# Side-chain changes in a nanobody against a Rieske protein

The site on this target, a Rieske (2Fe-2S) protein from Pseudomonadota, mixes phenylalanines and cysteine-bearing loops with acidic and basic residues. A binder must cover greasy surface without stranding polar groups away from water. All structures and binding effects described here come from computational prediction, not experiment.

Target: MKHDTTKNAETGDVAAPCCRQRRDAVKAVMVATVMMGSGMRTVSAQPDAADAPPQPGDRLVSMDSEGAPVALRVSDIPLTSKPVRAQPFVPAEKMVRDGSRLSRVILMRFDPASLDAETRARSADGVLAYSAVCTHQGCEVSEWDASGGAMFCFCHFSKFDPLKSGEVTAGPAGRRLPWLPLKSDNGELVVAGEFSSTPGVRKS

Starting nanobody: QLQLVESGGGLVQAGGSLRLSCTASGSYTVIGWFRQGPGKEREFVAVIRADDGGTYYVDSVKGRFTISRDNAKNTLYLQMNSLKSEDTAVYYCAASNSRGGIMGYWGKGTRVTVSS

Predicted complex (target, then binder):
Amino acid sequence: MKHDTTKNAETGDVAAPCCRQRRDAVKAVMVATVMMGSGMRTVSAQPDAADAPPQPGDRLVSMDSEGAPVALRVSDIPLTSKPVRAQPFVPAEKMVRDGSRLSRVILMRFDPASLDAETRARSADGVLAYSAVCTHQGCEVSEWDASGGAMFCFCHFSKFDPLKSGEVTAGPAGRRLPWLPLKSDNGELVVAGEFSSTPGVRKS
Amino acid sequence: QLQLVESGGGLVQAGGSLRLSCTASGSYTVIGWFRQGPGKEREFVAVIRADDGGTYYVDSVKGRFTISRDNAKNTLYLQMNSLKSEDTAVYYCAASNSRGGIMGYWGKGTRVTVSS
Repeated sequence: MKHDTTKNAETGDVAAPCCRQRRDAVKAVMVATVMMGSGMRTVSAQPDAADAPPQPGDRLVSMDSEGAPVALRVSDIPLTSKPVRAQPFVPAEKMVRDGSRLSRVILMRFDPASLDAETRARSADGVLAYSAVCTHQGCEVSEWDASGGAMFCFCHFSKFDPLKSGEVTAGPAGRRLPWLPLKSDNGELVVAGEFSSTPGVRKS
Repeated sequence: QLQLVESGGGLVQAGGSLRLSCTASGSYTVIGWFRQGPGKEREFVAVIRADDGGTYYVDSVKGRFTISRDNAKNTLYLQMNSLKSEDTAVYYCAASNSRGGIMGYWGKGTRVTVSS
């Protein structure tokens, strides 16, 4: 309970469950009231936590699956196939970081023996992660050109080589696609660091 | 909802030609063709952008396949020339109407078989 109001949750009176399930307008009103009165309550996931980029320890969940989020495993990522679209997931809070498109990730799996040592070291048993957001104008990188060995998006056909740290190989993108280090924890995919650079379109 | 209906698949000899059609029931930002061969995963073939008509092809079909459209009929075409056995697949029309470019609308597919 922590939680809210419940949600109430919170007074010397025990008006317990200050609510956490009221809708957006009610949240705004309730927060203002509580802040004037006695203190504040923490709701389930902090709004800025859902906006945060991927962080070490995060799991990954598919954007294309139905139902409750399920942490992805190495075995869930098909070998040498189109990117799996994913978002960071914080298991302790049951929270998907879905507040910013810039936290979206794509996953591709390769034979670890085919990776150079640097690339393999940031993989989870051959699973590589990259920002899903094209560095040209922010479209999603969602496709795989097996004949050219590149990930790409349909907006302007920027292409990125996952085996060369997201290097641009064609199209108008001006910089590589940022990578995200992963590790495997008993077969589960775990974020092992921050994005290699700022995802998406860079402000100048 | 945007609906996509393909036609024009069939049996053709290697070296031959075939033209696929896809009629769309609404607007899109990007539309194109994907294919899935026997025992293979679906792969991109060709797309065309609605705004400027820009086209893109997977390398294995460049110079042999041509994507085009007739805006008056809201119909997409794939002219396939110099067909090879490797082109045998179910061909799907797919489209996006979102800014992110994700293909969210798919036809049922039309089968192309290239005999040697």

Numbering is sequential along each chain, not an antibody scheme. Mutations are in the nanobody, and target residues are marked as such. Each trial is compared with the template, the best design so far.

1. V30A, G100M, M103F and G104D alter the starting design, where G100 shares a backbone hydrogen bond with target E140 and M103 rests on target F154. Predicted affinity falls. No reliable pose emerges, so the cause is unclear.

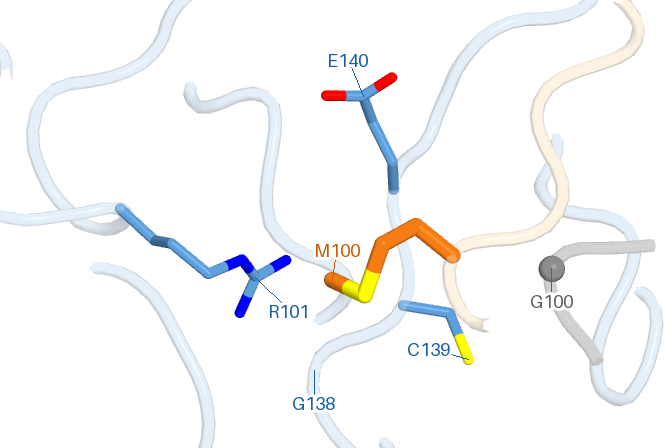
G100M near target R101, C139 and E140, with the old side chain gray, the new orange and target residues blue. The close-ups each come from a single predicted structure, whose polar contacts are dashed; the text follows the consensus of the predictions, so the two can differ.

2. R49Q and G100S replace an arginine hydrogen-bonded to target H156 and the target C155 backbone, and the glycine beside target E140. The pair is predicted to strengthen binding and enters the template. In a shifted pose, Q49 bonds to the backbone of target F154 and C155, while S100 keeps the bond to target E140 and adds packing. Modest polar side chains may suit these loops, though neither mutation is tested alone.

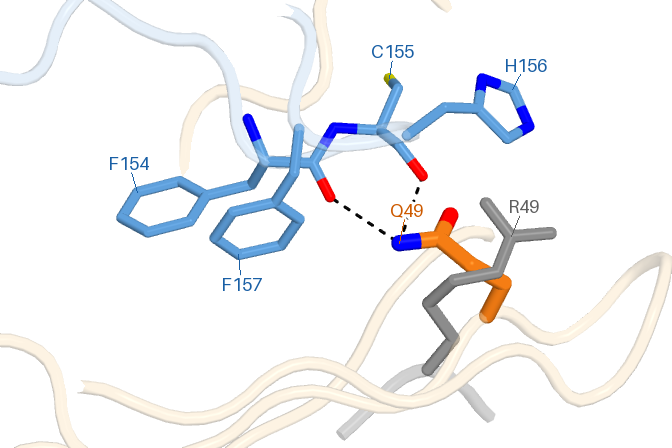
R49Q beside target F154, C155, H156 and F157.

3. D51E and G101D change residues that graze the target, at H156 and at F154 and C155 respectively. The variant underperforms in silico and has no dependable pose. A carboxylate at 101 may fit poorly against that largely nonpolar surface.

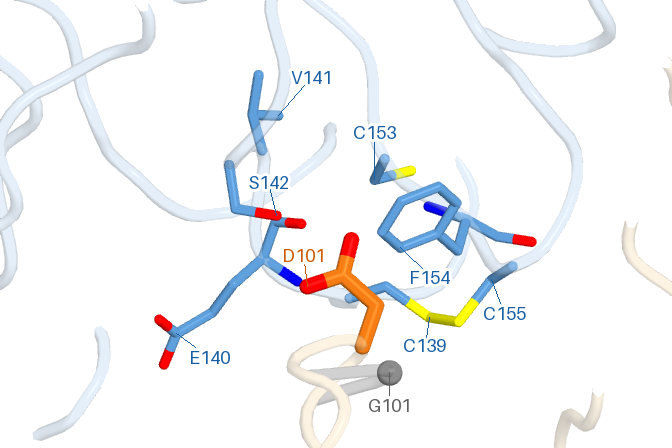
G101D, overlaid on the template's pose, near target E140, F154 and C155.

4. D52E, Y56N, R99Y and G101A replace three lightly contacting residues and Y56, which lies against target F157 and hydrogen-bonds to target K159. Predicted affinity falls sharply. With no trustworthy pose, lost tyrosine packing and crowding at 101 are only possibilities.

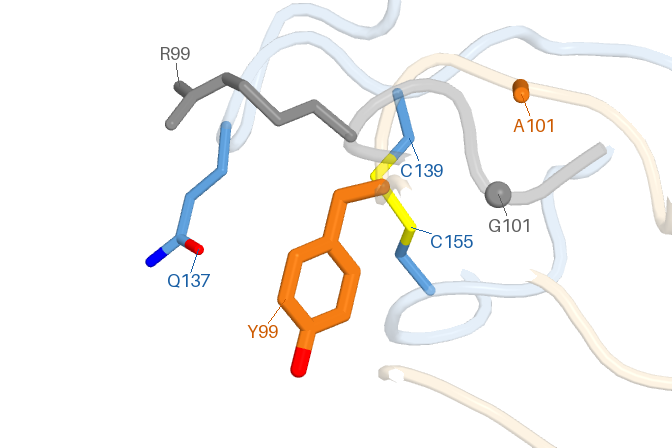
R99Y and G101A, overlaid on the template's pose, near target Q137, C139 and C155.

5. Q49L and M103R change the glutamine bonded to the target backbone and the methionine on target F154. They are predicted to be very harmful, leaving the pose uncertain. Leucine cannot make side-chain hydrogen bonds, and arginine brings charge to a hydrophobic contact, so either could be responsible.

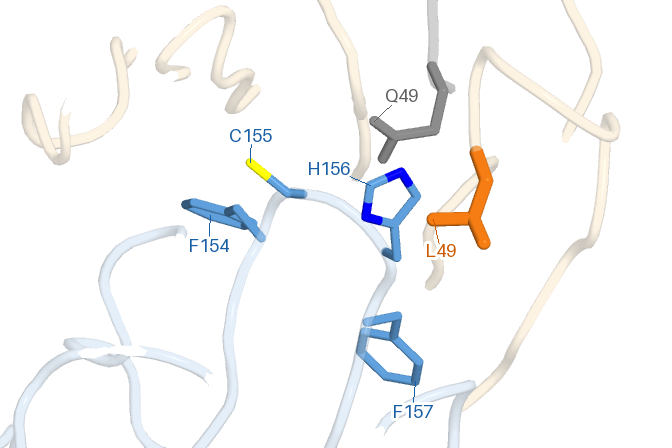
Q49L beside target F154, C155, H156 and F157.

6. D52T and Y56V replace an aspartate brushing target H156 and the tyrosine on target F157 and K159. The result is superior by the score and becomes the template. The nanobody shifts, V56 meets target F152, F154 and F157, and binder D59 bonds to the target S147 backbone. T52 makes no steady contact, so better coverage of the aromatic patch is a plausible explanation.

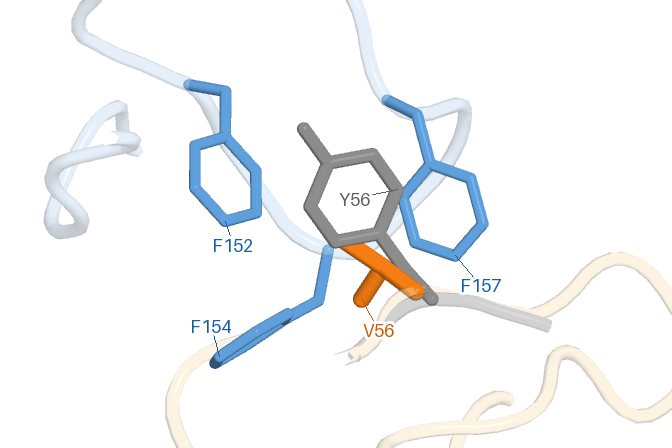
Y56V by target F152, F154 and F157, with the earlier binder overlaid on the variant's pose.

7. G54V, S100K, M103R and G104Y enlarge four residues, including S100 on target E140 and M103 on target F154. They are predicted to weaken binding greatly, and no pose is reliable. Arginine at 103 is again suspect, though added bulk elsewhere could contribute.

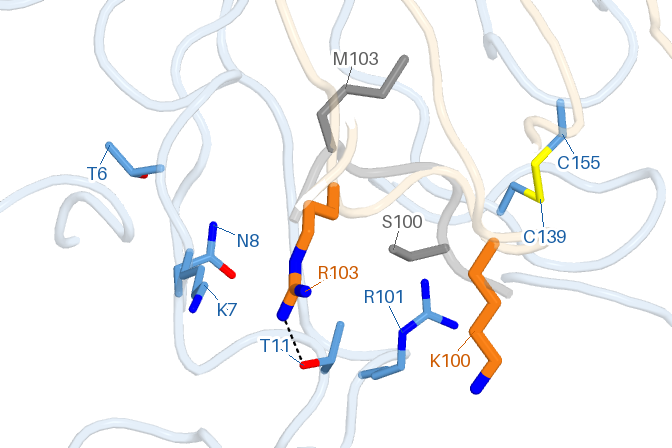
S100K and M103R with target K7, R101, C139 and C155.

8. V30A, Q49R, S100L and G104Q alter, among other contacts, V30's packing against target F154 and Q49's bonds to the target backbone. The variant is far inferior by the score and cannot be placed with confidence. Replacing both residues gained in trial 2 may explain this.

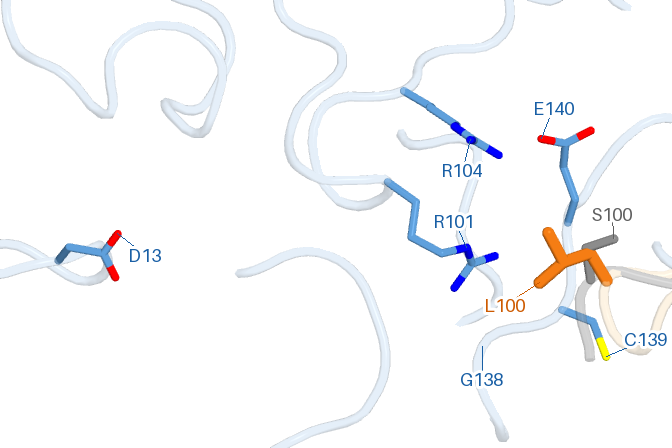
S100L near target R101, G138, C139 and E140.

9. V56Y, R99L and M103F replace the valine on the aromatic patch, an arginine near the like-charged target R101, and the methionine on target F154. Predicted affinity falls. Y56 regains its bond to target K159 and F103 meets target F154, but the pose shifts. Lost hydrogen bonds to the backbone of target F154 and S147 may outweigh the gains.

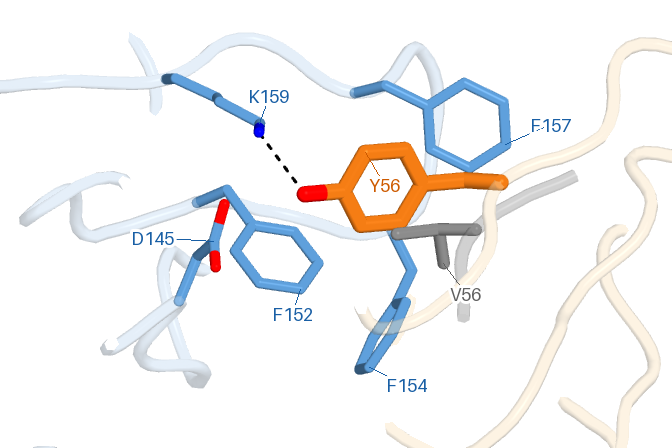
V56Y among target D145, F152, F154, F157 and K159.

10. V30L and V56Y enlarge two valines that both touch target F154. The pair underperforms badly in silico, with no convincing pose. Two larger side chains may crowd the patch in this template.

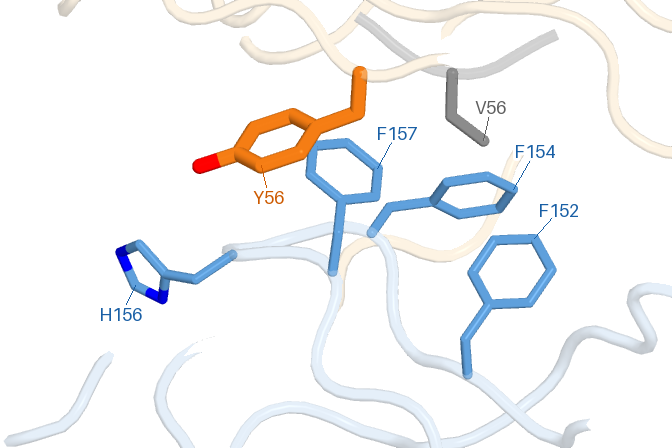
V56Y with target F152, F154, H156 and F157.

11. S98H, S100N and I102R change a loop whose S100 and I102 lie against target E140. Predicted affinity falls steeply. N100 keeps the backbone bond, but R102 sits near target R85, and in the shifted pose Q49 loses its bond to target F154. Repulsion between the arginines is a likely contributor.

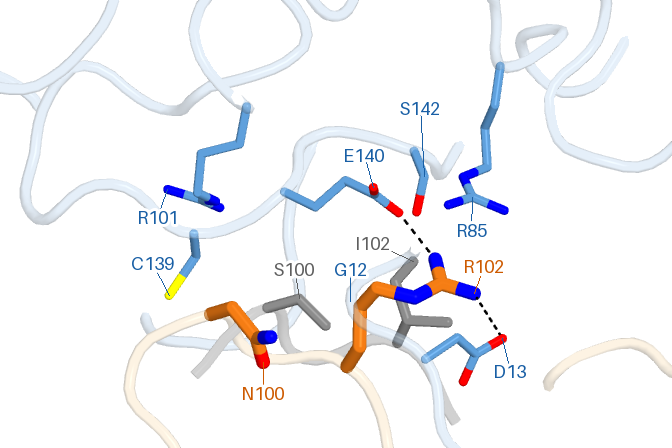
S100N and I102R near target R85, E140 and S142.

12. V47W, S100F, G101F and G104H put rings at four positions, including V47 on target F154 and S100 on target E140. The set is predicted to be very harmful. No reliable pose results, perhaps because the rings lack room.

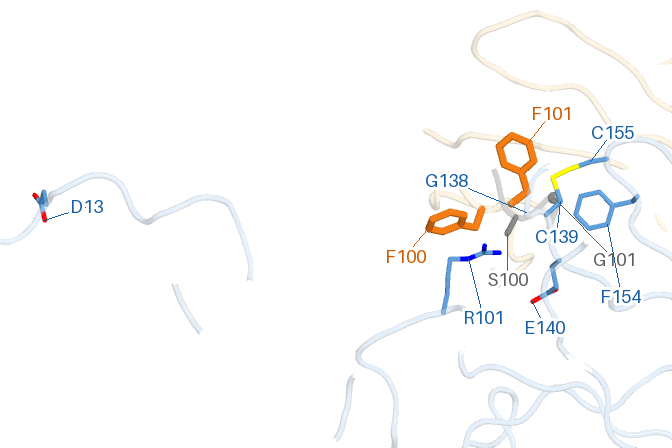
S100F and G101F near target C139, E140, F154 and C155.

13. G54S, V56Y, S100R and G104D change two glycines with little or no contact, the valine on the aromatic patch and the serine on target E140. By the score, the variant is far inferior. Its pose is unresolved, but it fits a pattern of long side chains faring poorly at 100.

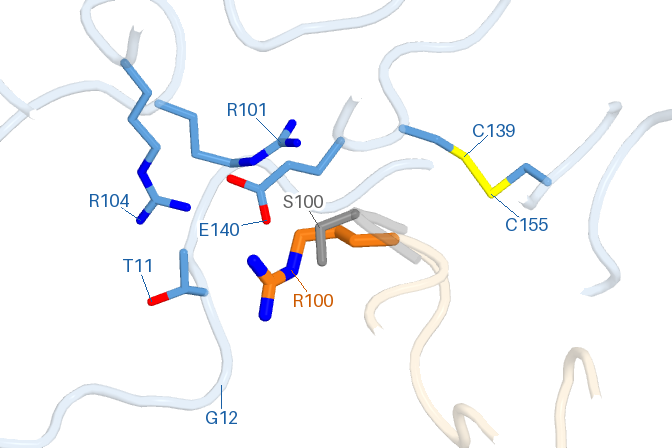
S100R near target R101, R104, C139 and E140.

14. V47M, V56A, R99Y and S100L include both of the valines at 47 and 56 on target F154, and the serine on target E140. They are predicted to weaken binding greatly. No pose is dependable, but reduced packing at 56 or bulk at 100 could be the cause.

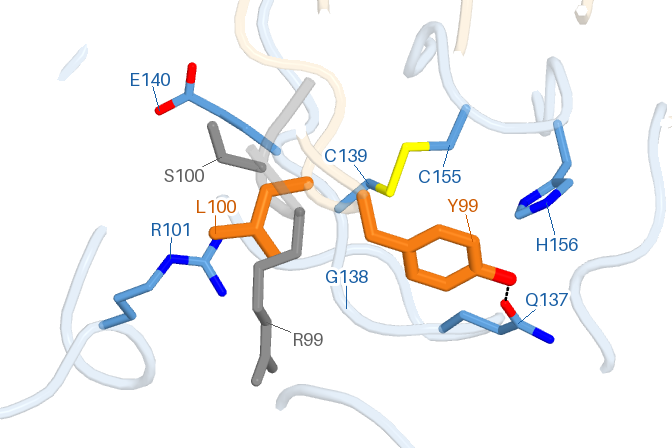
S100L and R99Y near target Q137, C139, E140 and C155.

15. R99S, I102L and Y105V replace residues that respectively approach target R101, press on target E140 and skim target E10. The set is predicted to be harmless but brings no gain, so the template stays. L102 touches target R85 and E140, suggesting that another aliphatic residue can serve here.

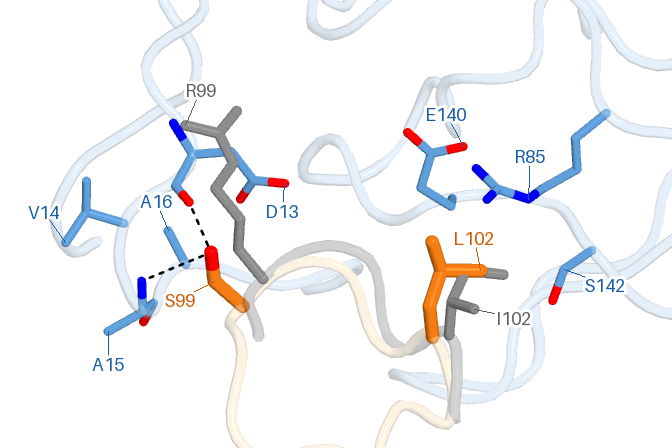
R99S and I102L near target R85, E140 and S142, with the earlier binder overlaid on the variant's pose.

16. V30L, G54A and M103F enlarge two residues on target F154 and a glycine grazing target F157. Predicted affinity rises, and all three join the template. L30 reaches target C155 as well as F154, while F103 stays on target F154. Fuller packing around that ring may account for the gain, although L30 and F103 each appear in earlier losing combinations.

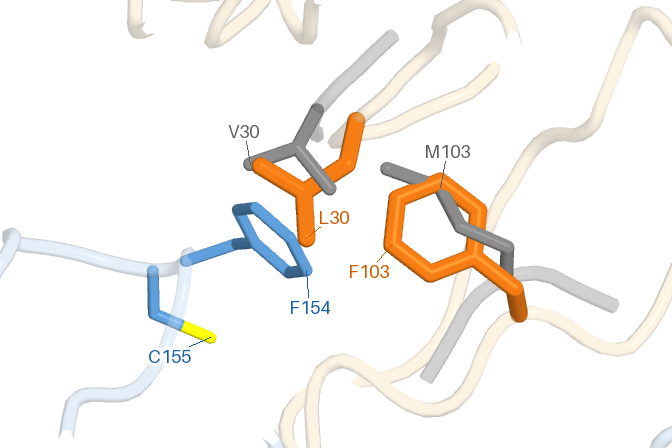
V30L and M103F beside target F154 and C155.

17. V56Y, S98P, R99L and G104Q change the valine on the aromatic patch, an arginine brushing target Q137, C139 and C155, and two residues without steady contacts. The variant outperforms the template in silico and replaces it. In a shifted pose, Y56 hydrogen-bonds to target D145 and K159, and L99 lies against target C139 and C155. Both mutations also occur in trial 9, so their value probably depends on the surrounding residues, perhaps including a loop stiffened by P98.

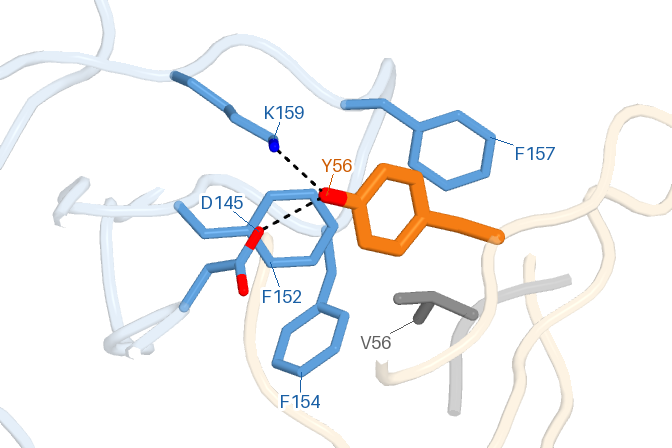
V56Y among target D145, F152, F154, F157 and K159.

18. Q49R, F103M and Q104D replace the glutamine on target C155 and F157, the ring on target F154, and a residue without steady contact. Predicted affinity falls sharply. R49 bonds to target C155 and H156 but leaves target F157, and while M103 still meets target F154, binder V47 no longer does. Poorer aromatic packing may outweigh the extra hydrogen bond, though these contacts hardly explain so large a drop.

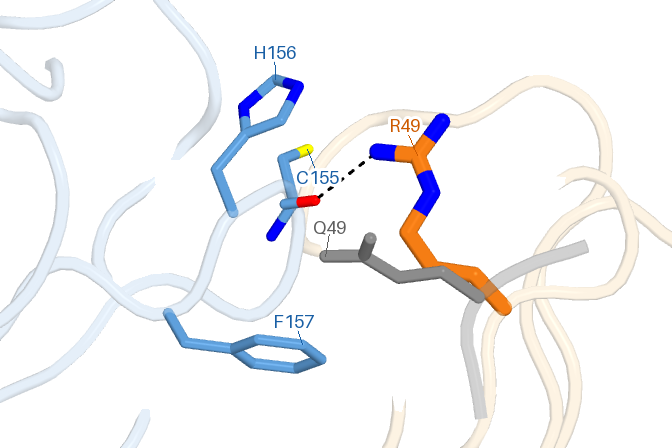
Q49R beside target C155, H156 and F157.

The best design overall comes from trial 17. It is far superior to the start by the score, and its interface is confidently predicted. It carries V30L, R49Q, D52T, G54A, S98P, R99L, G100S, M103F and G104Q, with tyrosine restored at 56.

Final nanobody: QLQLVESGGGLVQAGGSLRLSCTASGSYTLIGWFRQGPGKEREFVAVIQADTGATYYVDSVKGRFTISRDNAKNTLYLQMNSLKSEDTAVYYCAASNPLSGIFQYWGKGTRVTVSS

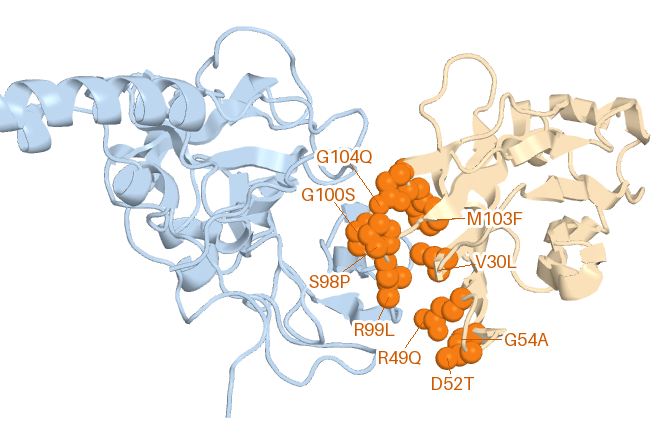
The final complex, with the target pale blue, the nanobody pale orange and side chains that differ from the start as orange spheres.

The predictions favor a hydrophobic cradle for target F154, built from binder L30, F34, F44, V47 and F103. Beside it they favor glutamine at 49, bonded to the target C155 backbone, and aliphatic residues at 99 and 102, against the target cysteines and target R85 and E140 respectively. Position 56 covers target F152 and F157 with valine or tyrosine, the latter preferred in the setting where it reaches both target D145 and K159. Serine at 100 and glycine at 101 keep the loop slim, with backbone bonds to target E140 and S142. Although the evidence comes from combined mutations, the predictions argue against bulk at 100 or 101, arginine at 49, 102 or 103, and aspartate at 104.